The site on this peptidyl-prolyl cis-trans isomerase poses a mixed chemical problem. A helix and a neighbouring loop display glutamates and threonines among a few hydrophobic side chains, so a binder has to cover the nonpolar patches without stranding the polar groups between them. The binder here is a nanobody, numbered sequentially along its chain rather than by an antibody scheme. All structures and binding outcomes below are computed predictions, not measurements.

Target sequence: MGDQLPPGWVKNISKSTGKEYYFNTETQESRWTVPTEEEARSARSNQTSQVRASHILAKHRDSRRPSSWRQENITRSKDEALAIIEGYRKQIENGDATFEQIASKYSDCSSAHKGGDLGFFGRGQMQKAFEDVAFGMTTGEISEPFFTESGCHIVLRTG

Starting nanobody: QVQLVESGGGLVQAGDSLRLSCAASGRTDSIKQYAWFRQAPGKEREFVAAINLILGLTYYADSVRGRFTISKDNAKNTVNLRMNSLKSEDTAIYYCAAATKVVLRISRLLEGMDYWGQGTQVTVSS

A model of the two together, with the target as the first chain:
């Protein structure tokens, strides 16, 4: 007996406040209240085998293929690529540019010609690090910067 | 300065629809994102829906997805929440909120809001 959590939910303790909170391991949602069975059932029924995402890529000299449609030989460092991606996030936060505008003009991926859109994909179709980020996001979110062998990315989850 | 005023709340029966409106005034050209939150008695304020004016995207809590629709009327400068198939669990004070920056993660939306309305009560009877 005792309080049972719906499938997918776990109880955690905030290190900063000492308060209990609830975390959904499938959707990565956090909340302070015990989820109802209806809320948990709805979350499980919305789990998908495919997602749609856009991304912006900044390559660096140690990328697997350090060239792009923008630059034949990419010489910037890994740290400089991260700083570039962080700058894009700031422009989006401030409303100075949209994700699509930045991707079209500056992404080192050929998807730039589609505003960064990669379409729908399932697990097993992208680099693992990229897949894990995209599947771990909620539609509408923009990720933190992360690296793959291709370079530094941010992802906008669109579907 | 931005002022947000909610309207459209009331008492309805389960299954009914209701439309909330948030009138924004003041320096609204600085606003990048609007959101609706709600707070049921004895519970924490929770995210309901958001509209990102820069990315052109809408976001929904799972508990309302498919039932609620957020939209912006640029001519009237209002942010609307159409609520269909209401349930007793939707009973709460609904708050309109606005941010001068785009909040990139849903988990940060509550803390990222710069302006809040006074709230409008929605009560759904069984």
């Amino acid at each position: 007996m005792g309080d049972q959590l719906p499938p997918g939910w776990v109880k955690n303790i905030s290190k900063s406040t000492g308060k209990e909170y609830y975390f959904n391991t499938e959707t990565q949602e956090s909340r302070w209240t015990v989820p109802t069975e209806e809320e948990a059932r709805s979350a499980r029924s919305n789990q998908t085998s495919q997602v749609r995402a856009s991304h912006i890529l900044a390559k660096h000299r140690d990328s697997r293929r350090p060239s792009s449609w923008r630059q034949e030989n990419i010489t910037r460092s890994k740290d400089e690529a991260l700083a570039i991606i962080e700058g894009y996030r700031k422009q989006i936060e401030n409303g100075d540019a949209t994700f699509e505008q930045i991707a079209s003009k500056y992404s080192d991926c050929s998807s730039a010609h589609k505003g960064g859109d990669l379409g729908f994909f399932g697990r097993g179709q992208m680099q693992k690090a990229f897949e894990d980020v995209a599947f771990g996001m909620t539609t509408g979110e923009i990720s933190e910067p992360f690296f793959t062998e291709s370079g530094c990315h941010i992802v906008l989850r669109t579907g | 300065q931005v002022q947000l005023v909610e309207s459209g709340g009331g008492l309805v029966q389960a299954g009914d629809s209701l439309r909330l409106s948030c009138a924004a005034s003041g320096r609204t050209d600085s606003i990048k994102q609007y959101a609706w939150f709600r707070q049921a008695p004895g519970k924490e304020r929770e995210f309901v829906a958001a509209i990102n004016l820069i990315l052109g995207l809408t976001y929904y809590a799972d508990s309302v997805r498919g039932r609620f629709t957020i939209s912006k009327d640029n001519a009237k400068n209002t942010v609307n929440l159409r609520m269909n198939s209401l349930k007793s669990e939707d009973t709460a004070i609904y708050y309109c909120a606005a941010a001068t920056k785009v909040v990139l993660r849903i988990s940060r939306l509550l803390e990222g809001m710069d302006y809040w309305g006074q709230g409008t009560q929605v009560t759904v009877s069984s």

At the outset, the nanobody's CDR3 makes backbone hydrogen bonds to target E93, E141 and I142. CDR2 lies across target G95, T98, F99, G140, I142 and L156, and CDR1 reaches G95. Each round alters the best design so far and is compared with it.

## Round 1: L57N

Once L57N is in the sequence, predicted affinity is much lower. L57 in CDR2 rests against target L156, whereas the asparagine variant cannot be placed reliably. A polar amide is probably a poor partner for that leucine, and L57 stays.

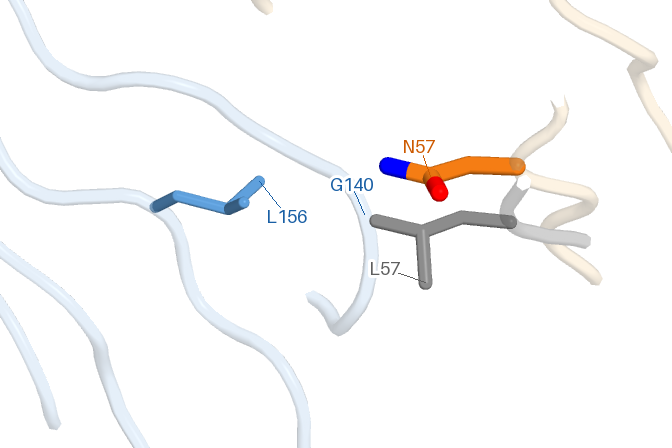
L57N near target G140 and L156, with the old side chain gray, the new one orange and target residues blue. The close-ups each come from a single predicted structure, whose polar contacts are dashed; some don't hold up in repeat predictions, and the text doesn't count them.

## Round 2: L55I

Taken on its own, L55I appears binding-neutral in the prediction. In CDR2, leucine contacts target F99 and I142; isoleucine keeps I142 and exchanges F99 for L156. Trading one hydrophobic neighbour for another seems to come out even, and leucine is retained.

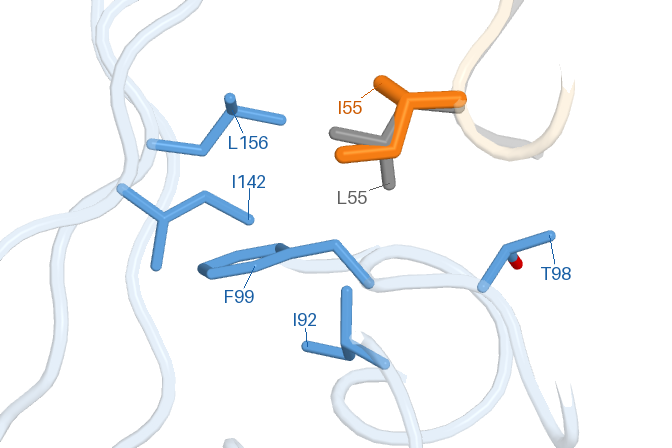
L55I among target T98, F99, I142 and L156.

## Round 3: R105Y/I106H

With R105Y/I106H, the target is expected to find the nanobody a far looser partner. In CDR3, R105 forms a salt bridge with target E141, while I106 lies against T138 and E141 and hydrogen-bonds to the latter through its backbone. The variant has no dependable pose and is dropped. Losing the charge is a plausible cause, but this round cannot separate the substitutions.

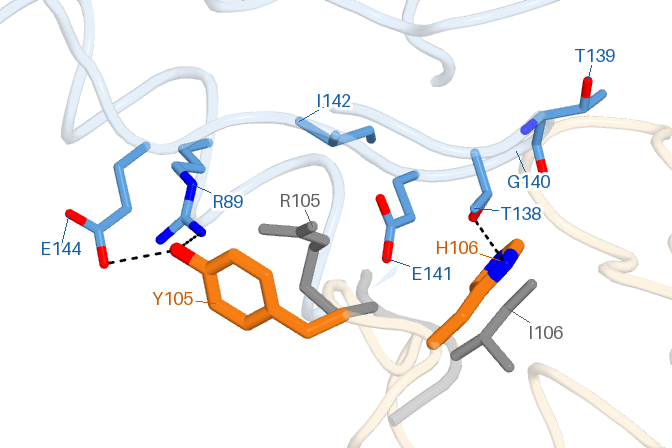
R105Y/I106H beside target T138, E141 and E144.

## Round 4: I54V

Should the binder carry I54V, its predicted affinity holds about steady. I54 in CDR2 touches target G95 and T98. The shorter valine keeps only G95, while binder L57 picks up target G140. The T98 contact looks dispensable or compensated, and I54 remains.

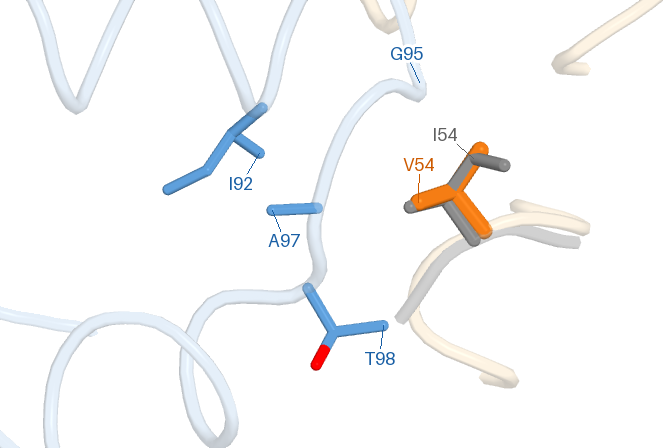
I54V next to target G95 and T98.

## Round 5: Y59I

For Y59I, the computed binding outlook is positive. The CDR2 tyrosine lies against target G140 and hydrogen-bonds to its backbone. Isoleucine keeps the contact without the bond, and the pose shifts. Glycine lets a neighbour come close, so a compact aliphatic group may allow a better seating. Y59I is carried forward.

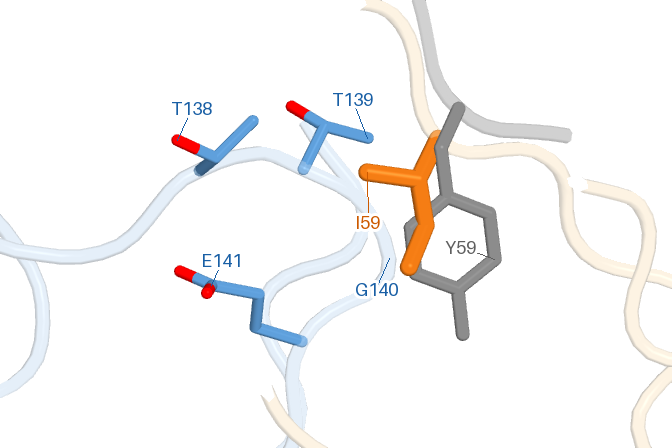
Y59I facing the target loop from T138 to E141.

## Round 6: L55Q/S107P

Once L55Q/S107P is added, predicted affinity is higher. In the shifted pose, L55 contacts target T98 and I142. Glutamine keeps T98 and hydrogen-bonds to E100 and the backbone of F99, a natural job for an amide at the start of a helix. In CDR3, S107 has no persistent contact, and proline only grazes target E141, though it may stiffen the loop.

Elsewhere, binder I59 gains contact with target E141, R105 reaches target M137, and framework R65 hydrogen-bonds to target T138. Neither substitution can be credited alone, and both are carried forward.

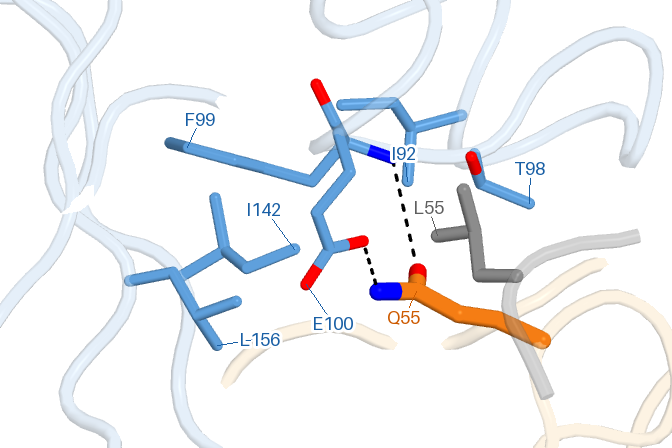
L55Q with target T98, F99, E100 and I142.

## Round 7: R105K

By itself, R105K appears to disfavor predicted binding. Arginine now bridges target E141 and E144 and leans on M137; lysine holds only E141. The pose moves, and binder R65 loses target T138, although Q55 gains contact with target F99. Charge alone seems insufficient where the broad guanidinium can span both carboxylates, so R105 stays.

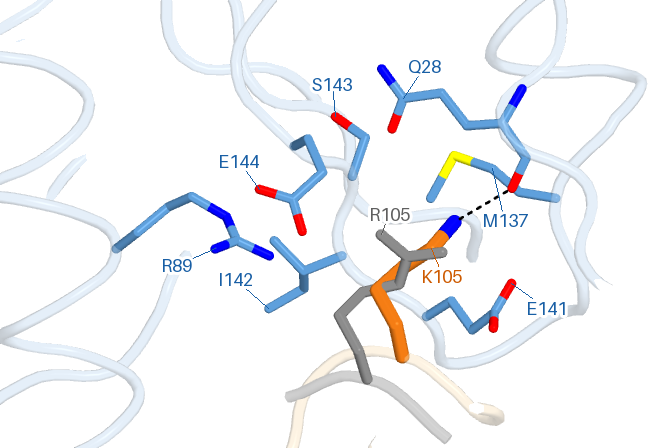
R105K near target M137, E141 and E144.

## Round 8: L104I

If L104I is introduced, the target is predicted to find a much looser partner. L104 in CDR3 nestles among target R89, E93 and I142, and pairs backbone to backbone with I142. Isoleucine yields no trustworthy pose and is set aside. The two are isomers, which points to shape: a branch close to the backbone may fit poorly here.

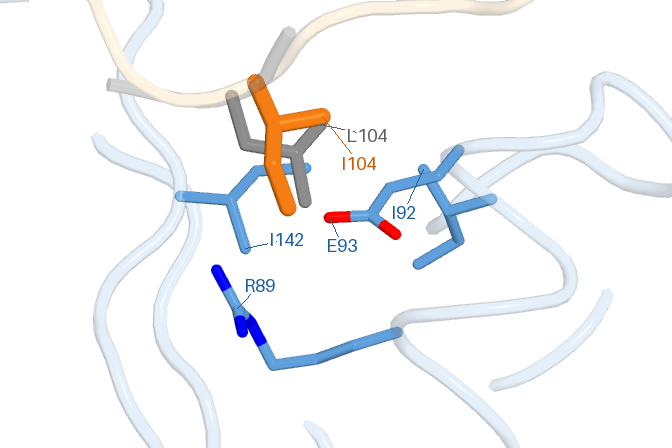
L104I among target R89, I92, E93 and I142.

## Round 9: I59H

Should the binder carry I59H, its computed affinity falls sharply. Histidine keeps isoleucine's contacts with target G140 and E141 and restores the bond to the G140 backbone. But the pose shifts, and binder Q55, R65 and R105 lose their links to target E100, T138 and M137, respectively. As with tyrosine, a ring making this bond seems to seat the nanobody less well. I59 is kept.

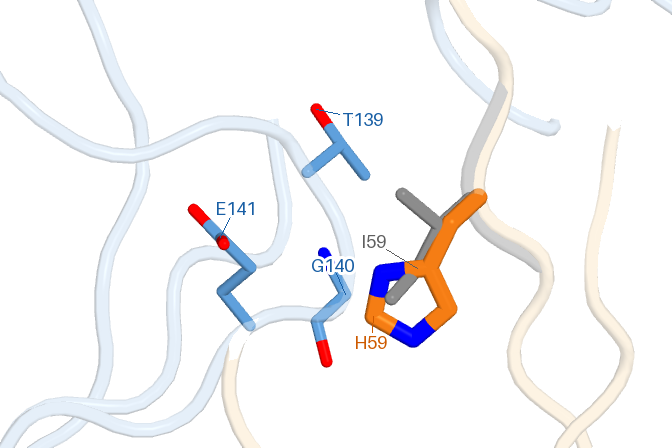
I59H by target G140 and E141, with the old binder laid onto the new pose.

## Round 10: K32S

The predicted outlook for K32S is strongly negative. By now this CDR1 lysine only brushes target N94, yet the serine variant cannot be docked with confidence. The contacts do not explain so large a loss. K32 remains.

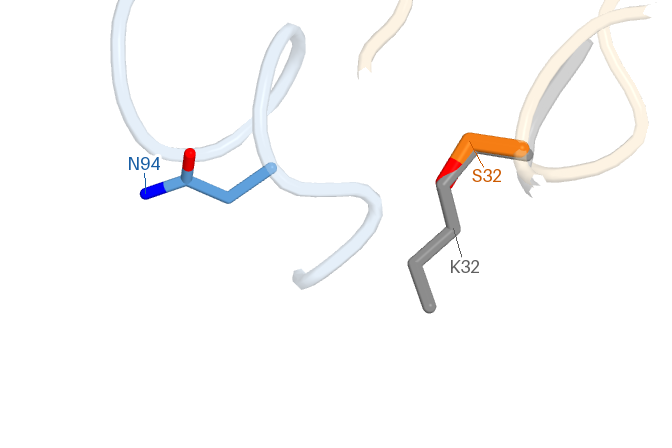
K32S near target N94, with the variant laid onto the earlier design's pose.

## Round 11: R105Y

Once R105Y alone is in the sequence, expected affinity is far lower. Arginine's hold on target M137, E141 and E144 gives way to an uncertain pose. Tyrosine cannot form salt bridges, which may be why it fares worse than lysine. It could also account for round 3, leaving the effect of I106H unknown. Arginine is retained.

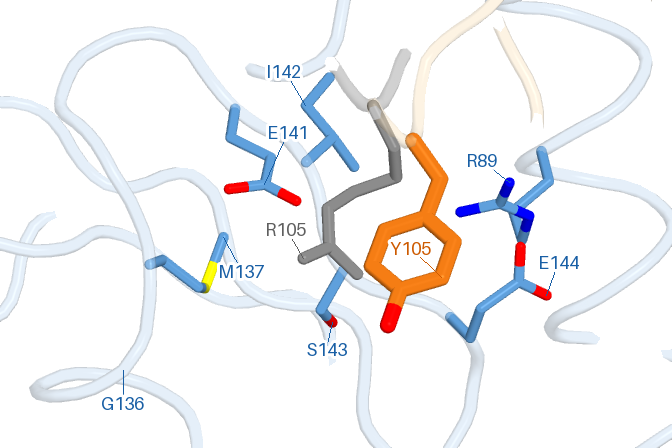
R105Y beside target M137, E141 and E144.

## Round 12: L104R

Taken alone, L104R appears to disfavor modelled binding heavily. No credible pose replaces leucine's fit against target R89, E93 and I142. Although E93 could offer a countercharge, a long cation probably sits badly beside R89 and the nonpolar I142. L104 stays.

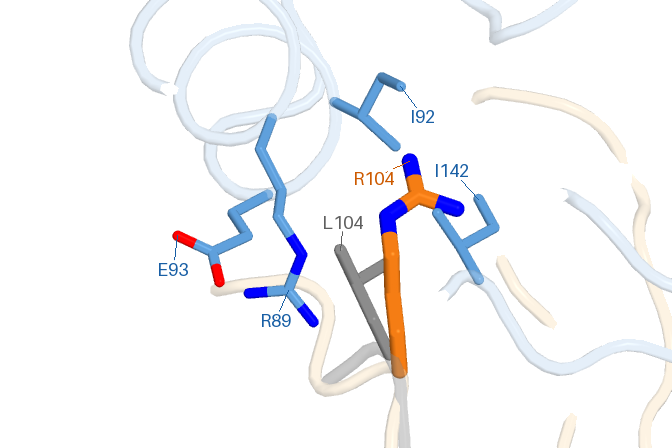
L104R near target R89, E93 and I142, with the variant laid onto the earlier design's pose.

## Round 13: T58L

With T58L, the target is predicted to find an essentially unchanged partner. Either residue at this CDR2 position merely skims target T139 and G140, and binder Q55 adds a contact with target F99. The side chain seems too peripheral to matter much, and T58 is kept.

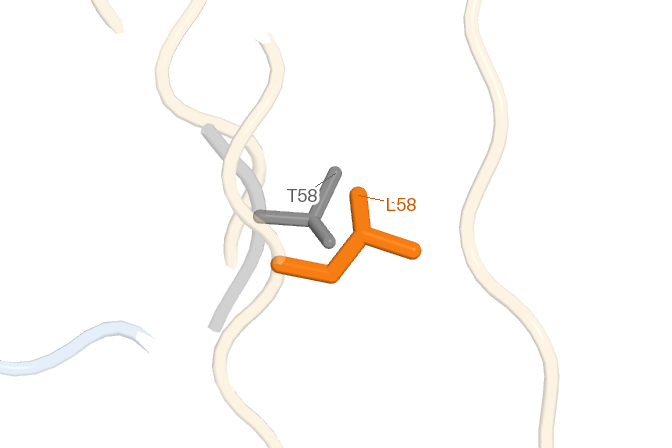
T58L, with no target residue close enough to be drawn.

## Round 14: T58I/L104V

Should the binder carry T58I/L104V, its predicted affinity drops steeply. I58 is as marginal as threonine. V104 keeps the backbone bond and contact with target I142 but no longer reaches R89 or E93, and binder R105 loses target M137 and E144. The earlier rounds make the short, branched valine the likelier cause, though it is not tested alone. Neither substitution is adopted.

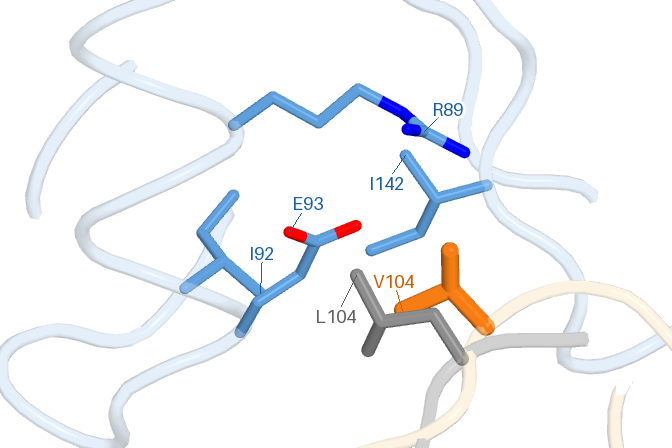
L104V among target R89, I92, E93 and I142.

## Round 15: Q55R

For Q55R, the computed outlook is strongly negative. Arginine keeps the contact with target T98 and forms a salt bridge with E100, but gives up glutamine's bond to the F99 backbone. A neutral amide fitted to the backbone may be worth more than an exposed ion pair. Q55 remains.

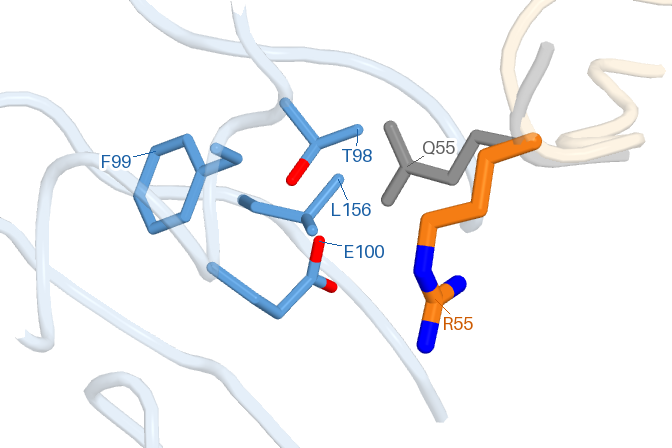
Q55R beside target T98, F99 and E100.

## Round 16: V102I

Once V102I is in place, predicted affinity is higher. Both residues at this CDR3 position lie against target E93 and make the same backbone bond with it. The unchanged contacts do not explain the gain, though the extra carbon may cover the helix more fully. V102I is carried forward.

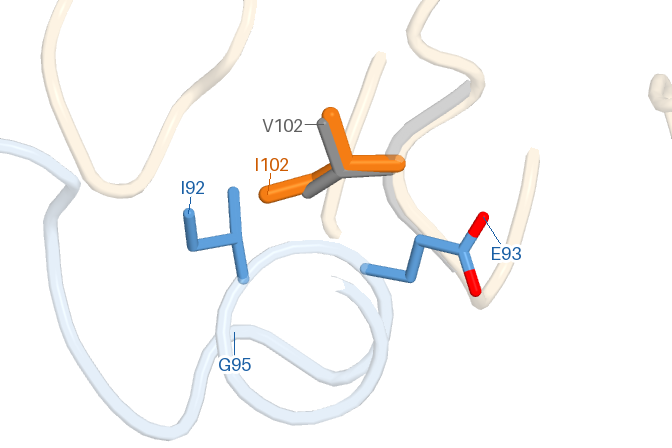
V102I against target I92, E93 and G95.

## What the target wants

The best design overall carries L55Q/Y59I/V102I/S107P. It is predicted to bind far better than the starting nanobody, with a confidently modelled interface.

Final nanobody: QVQLVESGGGLVQAGDSLRLSCAASGRTDSIKQYAWFRQAPGKEREFVAAINLIQGLTIYADSVRGRFTISKDNAKNTVNLRMNSLKSEDTAIYYCAAATKIVLRIPRLLEGMDYWGQGTQVTVSS

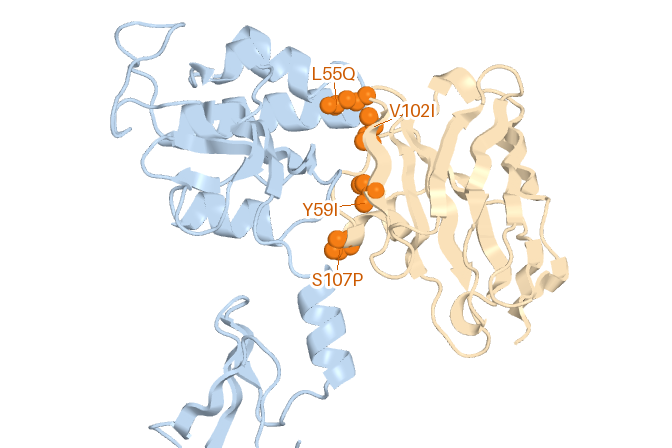
The final complex, with the target pale blue, the binder pale orange and side chains that differ from the start as orange spheres.

The predictions favor a CDR3 held by backbone hydrogen bonds from binder positions 102, 104 and 106 to target E93, I142 and E141, respectively. They prefer isoleucine at 102, leucine at 104 between target R89, E93 and I142, and arginine at 105 spanning target E141 and E144.

In CDR2 they favor leucine at 57 against target L156 and isoleucine at 59 over target G140 and E141. Glutamine at 55, favored together with proline at 107, bonds to the target's F99 backbone, though its E100 bond is absent from the final model. Framework R65 adds a bond to target T138, while binder positions 54 and 58 tolerate the modest changes tried.

The predictions argue against β-branching or arginine at binder position 104, lysine or tyrosine at 105, asparagine at 57, polar rings at 59, arginine at 55 and, for unclear reasons, serine at 32. On this surface, an added hydrogen bond or salt bridge does not seem to repay a poorer fit.